Student: The target is the bacterial CRISPR-associated protein Csx16: MATYFVTRHGGALDWAARHNVMIDRALSHLRIEEIRPGDVVIGILPVHLAAEICAKPARYIQIAMDLPEERRGIELSADDMERHHARLVEYRVERAR
The starting nanobody, numbered sequentially along its chain, is: QVQLVESGGGLVQAGGSLRLSCAASGRTSGIHQSGWFRQAPGKEREFVAVVFWADGSTDYAHSVKGRFTISRDNAKNTVYLQMNSLKPEDTAVYYCAVLREEAPGDYYRYWGQGTQVTVSS

A model of the two together, with the target as the first chain:
């Protein structure tokens, strides 16, 4: 079983290290075909990808932050993530239809 | 790929000091971060310290902050862990690890074989 960390933000890798997040592989883009039952995927992913992860079955853990609307989409440093209270929250996501 | 060799472990009395070294060889370009982890008998491997290659910044587990210092060699490819004020609860196998970019946006973690640190009371 492997822990995947999926992010487009370089600062997120720094943040993960500072918070004792054990990562086997970090990717800028999720490759869903590589995810196996029992794997852990950490990131900020669209709901449909989170549902695909959970359907493997695998675990989806979101990096949750308290971001103001005007800062969405901006490249974040690890210090930015700390300032916005980044934390890990596990979700079970299922597509209804 | 990347080969990591730890050294400097051993037996030391409580209150003593040790300096661990980690030499990286092979494909050492693209290292994003280097760090130390430890595993005590019957426990899960836990983070100890990290140094980031881009800016040289460091971070530590709360249990070692103020006692342990991670540093890297100016010549590159070697990181150190200076361990001061050692306690019996610091007894563990200490592992060096790097996170290296193998391809754009694709990082893999590499581990050393570990070095034993034993702190006697």
């Amino acid at each position: 079983m492997a822990t995947y960390f999926v992010t487009r933000h370089g600062g997120a890798l720094d943040w993960a290290a500072r918070h004792n997040v054990m990562i086997d592989r970090a990717l800028s883009h999720l490759r869903i075909e590589e995810i196996r039952p029992g794997d852990v995927v950490i990131g900020i992913l669209p709901v449909h990808l989170a549902a695909e992860i959970c359907a493997k079955p695998a675990r989806y853990i979101q990096i949750a932050m308290d971001l103001p609307e005007e800062r969405r989409g901006i490249e974040l440093s690890a210090d930015d993530m700390e300032r916005h209270h980044a934390r890990l929250v596990e979700y079970r996501v299922e597509r209804a239809r | 790929q990347v080969q990591l060799v730890e050294s400097g472990g051993g037996l030391v009395q409580a209150g003593g000091s040790l300096r661990l070294s980690c030499a990286a060889s092979g494909r050492t370009s693209g290292i994003h971060q280097s760090g130390w982890f430890r595993q005590a008998p019957g426990k899960e491997r836990e983070f100890v310290a990290v140094v980031f290659w881009a800016d040289g910044s460091t971070d530590y587990a709360h249990s070692v902050k103020g006692r342990f210092t991670i540093s890297r060699d100016n010549a590159k490819n070697t990181v150190y862990l200076q361990m001061n004020s050692l306690k019996p609860e610091d007894t563990a196998v200490y592992y060096c690890a790097v996170l290296r970019e193998e391809a754009p946006g694709d990082y893999y973690r590499y581990w050393g074989q570990g070095t034993q640190v034993t702190v006697s009371s």

Tutor: All structures and outcomes here come from computation, so better and worse describe predicted interfaces rather than measured affinities.

Student: Should V50I in the nanobody be avoided?

Tutor: Not necessarily; it is predicted to be neutral. V50, in CDR2, rests against the target's A17. Isoleucine is one carbon larger, yet it only grazes that alanine, so the extra bulk brings no extra packing. The starting design remains the incumbent.

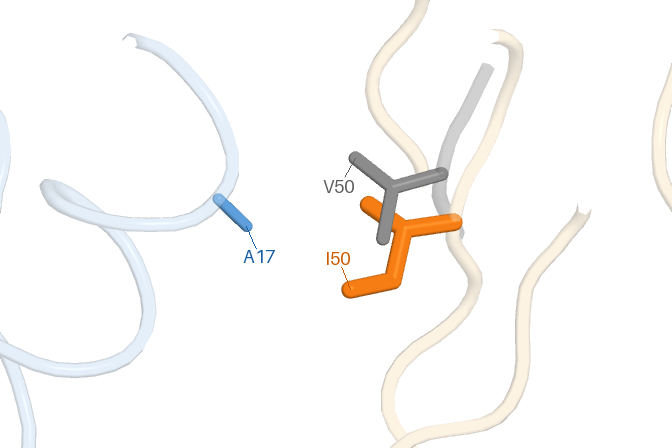
V50I near target A17, with the old side chain in gray, the new one in orange and target residues in blue. Only one of the repeated predictions is pictured each time, with dashes for its possible hydrogen bonds; the text counts only contacts that most of the models share.

Student: Relative to the incumbent, is the Y107F mutant a tighter or a looser binder?

Tutor: Neither; its predicted affinity is about the same. Y107, in CDR3, lies against the target's L13 and A26 and makes a backbone-to-backbone hydrogen bond with A26. Phenylalanine preserves all of that, which suggests the tyrosine hydroxyl contributes little. The edit is not kept.

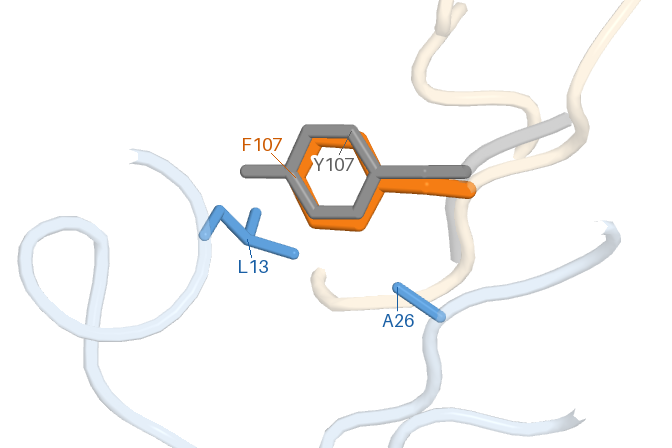
Y107F beside target L13 and A26.

Student: What is the expected binding outcome of F52G?

Tutor: Probably improved binding. The F52 ring in CDR2 presses against the target's D14, whereas glycine makes no lasting contact. Elsewhere, the binder's Q33 in CDR1 gains a hydrogen bond to D14, while its H32 and Y107 lose their packing on target L13. A hydrophobic ring is a poor partner for a carboxylate, and removing it may let the binder settle with a polar group there instead. This mutant becomes the incumbent.

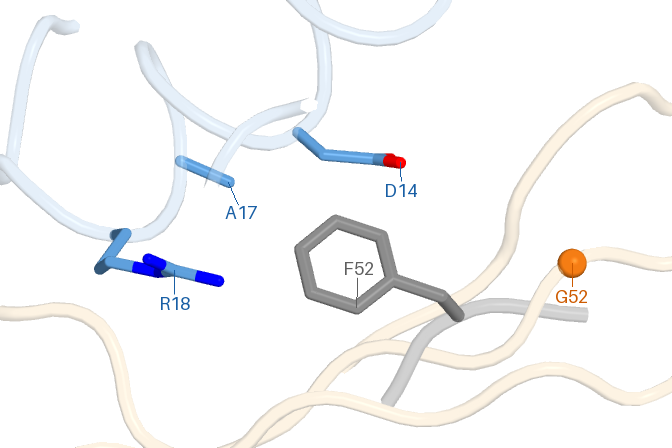
F52G with target D14, A17 and R18.

Student: Should D106A together with Y107F be avoided?

Tutor: Yes, predicted binding drops. In the incumbent, D106 in CDR3 forms salt bridges with the target's R25 and R31 and leans on L27, while Y107 contacts A26. The mutant has no reliable pose, so its contacts cannot be read. Alanine cannot pair with arginines, and Y107F was neutral earlier, so I suspect the lost charge, although D106A is not tested alone. Neither edit is kept.

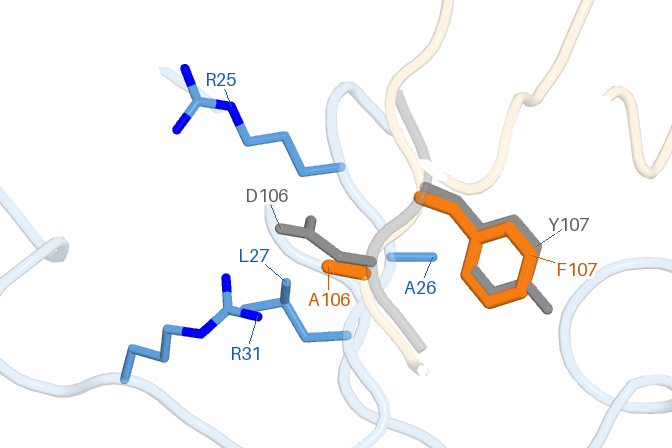
D106A and Y107F with target R25, A26, L27 and R31.

Student: Does combining D59Y and Y108K give a tighter or a looser binder than the incumbent?

Tutor: Tighter, by prediction. At position 59 in CDR2, tyrosine gives up the aspartate's salt bridge with target R18 but still packs against it, as aromatic rings often do with arginine. In CDR3, Y108 packs against target R25 and hydrogen bonds to it, whereas K108 merely brushes target D24.

Meanwhile, the binder's Q33 gains a hydrogen bond to the backbone of target L13. Its W53 now packs on target G10 and bonds through its own backbone to D14. Those gains may outweigh the losses, but neither edit can take the credit alone. Both enter the incumbent.

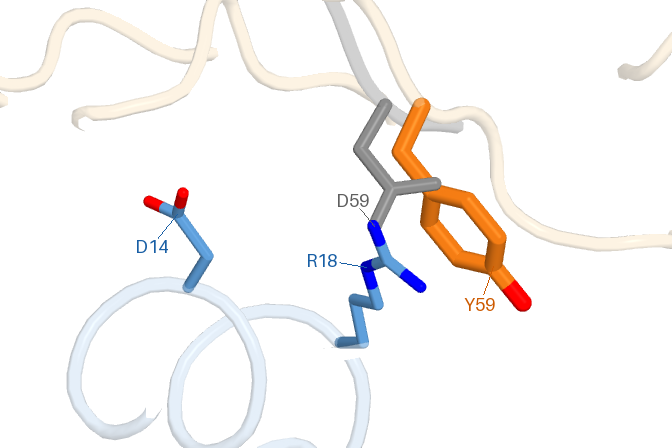
D59Y beside target D14 and R18.

Student: What is the expected outcome of W53K with D106I?

Tutor: Probably greatly diminished binding. Lysine at 53, in CDR2, holds neither the tryptophan's packing on target G10 nor its backbone bond to D14. Isoleucine at 106 still touches target L27 but cannot form the salt bridges with R25 and R31. The binder's F47 and Y59 pick up contacts with target N20 and D14, respectively, while its L99 loses target I23. Two likely anchors disappear together, so the blame cannot be divided. The incumbent stays.

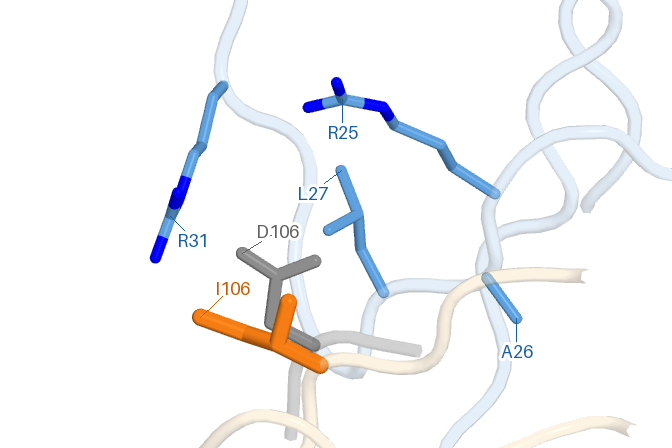
D106I among target R25, A26, L27 and R31.

Student: Should Y107A be avoided?

Tutor: No, it boosts predicted binding. Alanine loses the ring's packing on target A26 but keeps the backbone hydrogen bond to it. The binder's Y59 gains packing on target D14 and A78, and its R109 gains a hydrogen bond to the backbone of target I23, though L99 loses contact with that residue. Since phenylalanine was neutral here and alanine helps, the backbone seems to be what matters, and shedding the ring may allow a closer fit elsewhere. Y107A joins the incumbent.

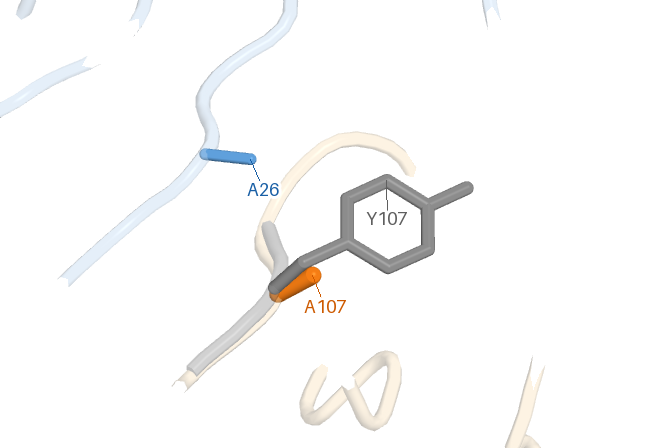
Y107A next to target A26.

Student: Is the mutant with Y59F and G105H tighter or looser than the incumbent?

Tutor: Much looser, according to the prediction. F59 packs on the same target residues as the tyrosine: D14, R18 and A78. In CDR3, H105 keeps the glycine's backbone hydrogen bond with target S28 and adds packing against it. The contacts therefore don't explain the drop. The missing hydroxyl could matter, as could the loss of glycine's backbone freedom, and this pair cannot separate them. Both edits are dropped.

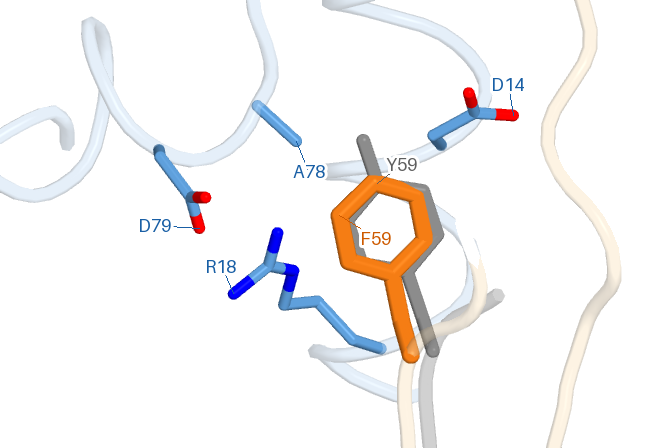
Y59F with target D14, R18, A78 and D79.

Student: What binding should we expect from Y59R plus G105P?

Tutor: Probably far weaker binding. No dependable pose emerges, so I can only reason from the incumbent. Arginine at 59 would replace a well-packed ring with a positive charge beside the target's R18. Proline at 105 would constrain the backbone that bonds to target S28. Either could be harmful, and neither is carried forward.

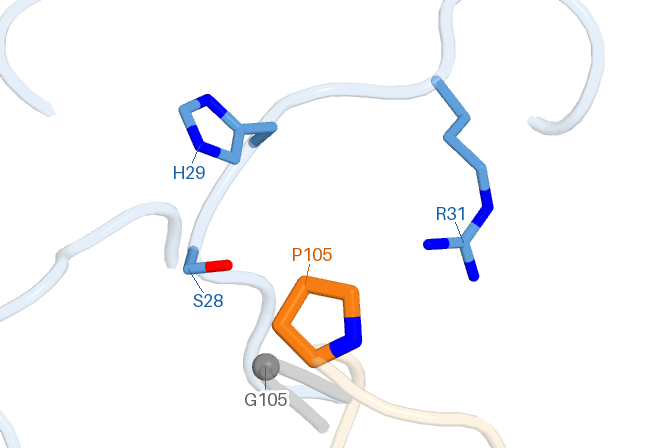
G105P laid onto the earlier design's pose, near target S28, H29 and R31.

Student: Should the pair G105E and D106E be avoided?

Tutor: Yes, predicted binding falls sharply. E106 retains the salt bridges with target R25 and R31 and the packing on L27. E105 keeps the backbone bond with target S28 and adds both packing and another hydrogen bond there. Again the contacts offer no explanation, although this is another poor result involving the loss of G105. The incumbent is unchanged.

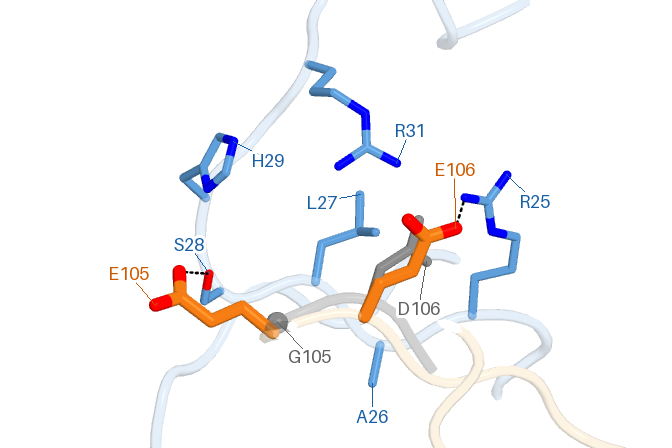
G105E and D106E with target R25, A26, L27, S28, H29 and R31.

Student: And is G105F by itself tighter or looser than the incumbent?

Tutor: It is predicted to be looser. Phenylalanine maintains the backbone bond with target S28 and packs against that serine, so no contact is visibly lost. This time, though, the cost belongs to position 105 alone. Glycine can adopt backbone angles that other residues find difficult, and I infer that the loop needs either that freedom or the absence of a side chain. G105 stays.

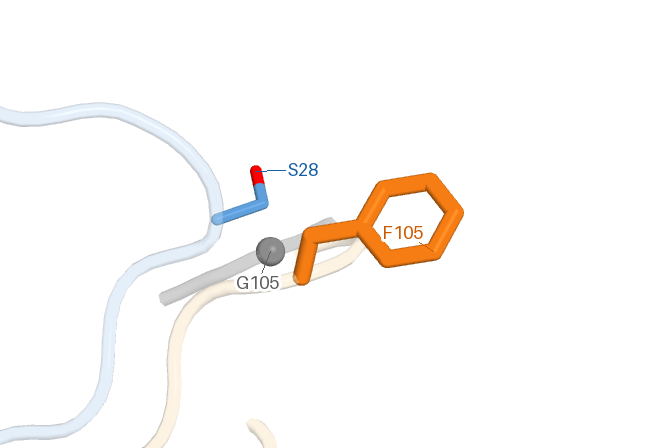
G105F beside target S28.

Student: What is the expected outcome of V50I on the present incumbent?

Tutor: Probably unchanged binding. In this background V50 only skims target A17, while isoleucine packs on both A17 and D14. The added contact brings no clear benefit, so the position appears to accept either branched hydrophobic residue. Valine is retained.

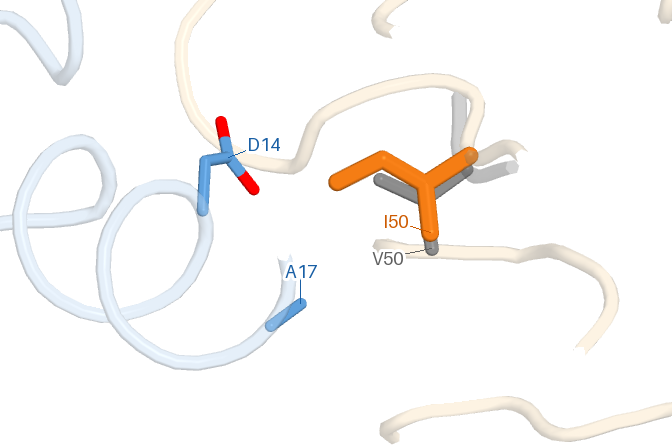
V50I with target D14 and A17.

Student: Should G105P be avoided as a single edit?

Tutor: Yes, modelled binding drops steeply. The glycine's backbone pairs with target S28, but the proline mutant yields no trustworthy pose. Proline restricts backbone rotation and lacks an amide hydrogen, either of which could disrupt this stretch of CDR3. It could thus account for the earlier result with Y59R, leaving the arginine's own effect unknown. The incumbent stands.

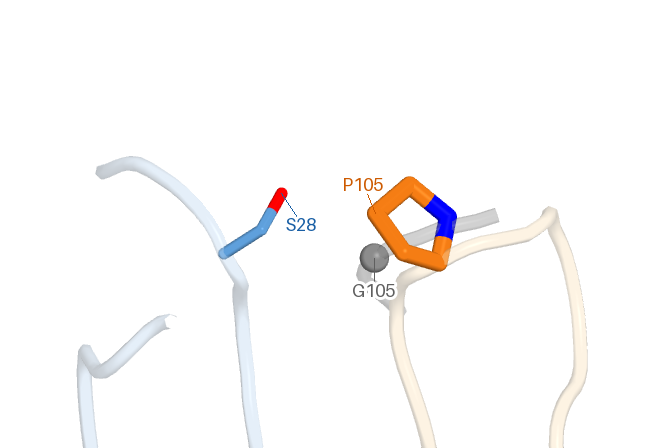
G105P next to target S28.

Student: Compared with the incumbent, does G52S bind more tightly or more loosely?

Tutor: Far more loosely, in the prediction. G52 hardly touches target D14, and serine adds a hydrogen bond to it. However, the neighboring binder residue W53 loses its packing on target G10 and L13, along with its backbone bond to D14. The binder's F47 gains contact with target N20, evidently too little to compensate. Even a small side chain at 52 seems to displace the tryptophan, so glycine is kept.

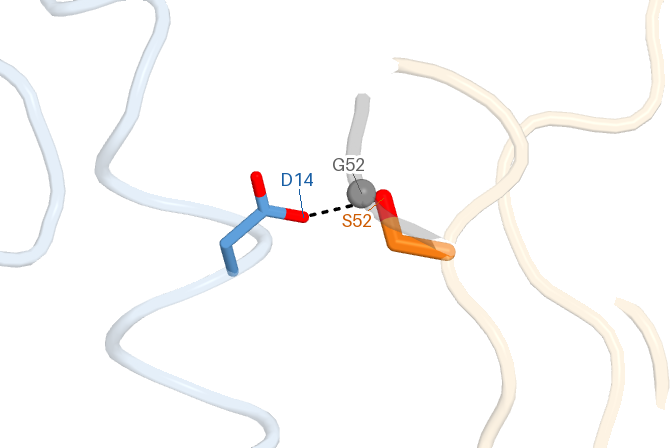
G52S beside target D14.

Student: What outcome is expected for A54L?

Tutor: Probably much the same binding. A54, in CDR2, sits against target G10 and bonds through its backbone to D14. Leucine keeps that bond and trades the G10 contact for packing on target G11, E75 and S77. There is apparently room for it, but the partly polar surface may offer a hydrophobic side chain little reward. The edit is not adopted.

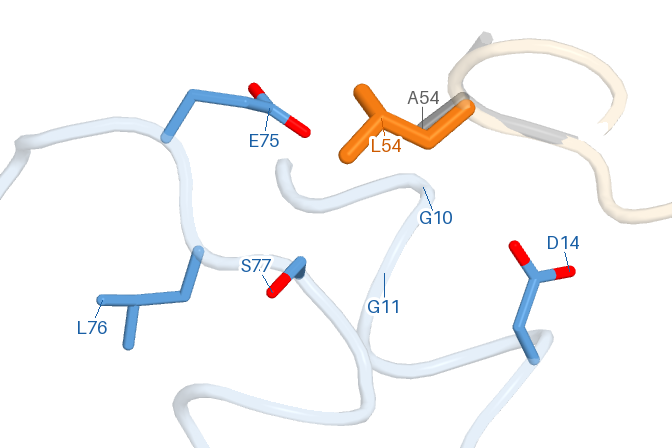
A54L with target G10, G11, D14, E75, L76 and S77.

Student: Should G52N be avoided?

Tutor: Yes, predicted binding is much weaker. Asparagine packs against target D14 and hydrogen bonds to it, where glycine makes only a glancing contact. As with serine, the binder's W53 loses its hold on target G10, L13 and D14. Phenylalanine, serine and asparagine all fare worse than glycine here, suggesting that CDR2 needs space or flexibility at 52 more than a direct contact. The incumbent stays.

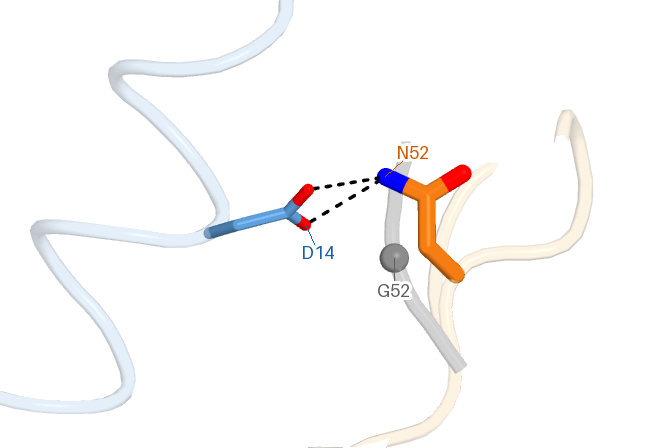
G52N beside target D14.

Student: Which design is best overall?

Tutor: The one carrying F52G, D59Y, Y107A and Y108K. It has a confidently modelled interface and is predicted to bind far better than the starting nanobody.
Its sequence is: QVQLVESGGGLVQAGGSLRLSCAASGRTSGIHQSGWFRQAPGKEREFVAVVGWADGSTYYAHSVKGRFTISRDNAKNTVYLQMNSLKPEDTAVYYCAVLREEAPGDAKRYWGQGTQVTVSS

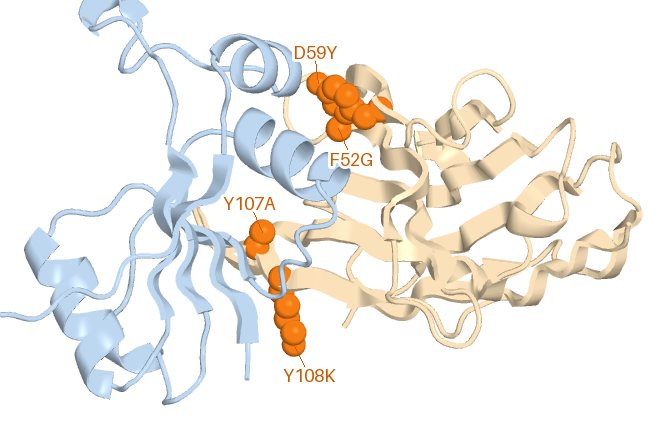
The whole final complex, with the target in pale blue, the binder in pale orange and side chains that differ from the start as orange spheres.

Student: So what does Csx16 want from a binder?

Tutor: The predictions favor a binder that holds two regions. On the helical surface around target D14, they favor glycine at binder position 52, apparently so that W53 can pack on target G10 and L13. The backbones of W53 and A54 and the polar Q33 supply hydrogen bonds to D14. Tyrosine at 59 covers target D14, R18 and A78, though its benefit is seen only together with Y108K.

Along the target's stretch from I23 to S28, they favor backbone pairing: binder 105 with S28, 107 with A26, and 109 with D24. That works best with glycine at 105 and the small alanine at 107. Aspartate at 106 suits the target's R25 and R31, although no single edit establishes its importance. The framework residues F37 and W111 cover target M22, F47 lies against A17 and R18, and L99 in CDR3 meets L13, but none of these is varied.

Modestly larger hydrophobic residues at 50 and 54 are tolerated without gain. The predictions argue against replacing either G52 or G105, especially with proline at 105, and advise caution about removing the charge at 106 or the tryptophan at 53. At those two glycines, even a side chain that adds a contact comes with weaker predicted binding.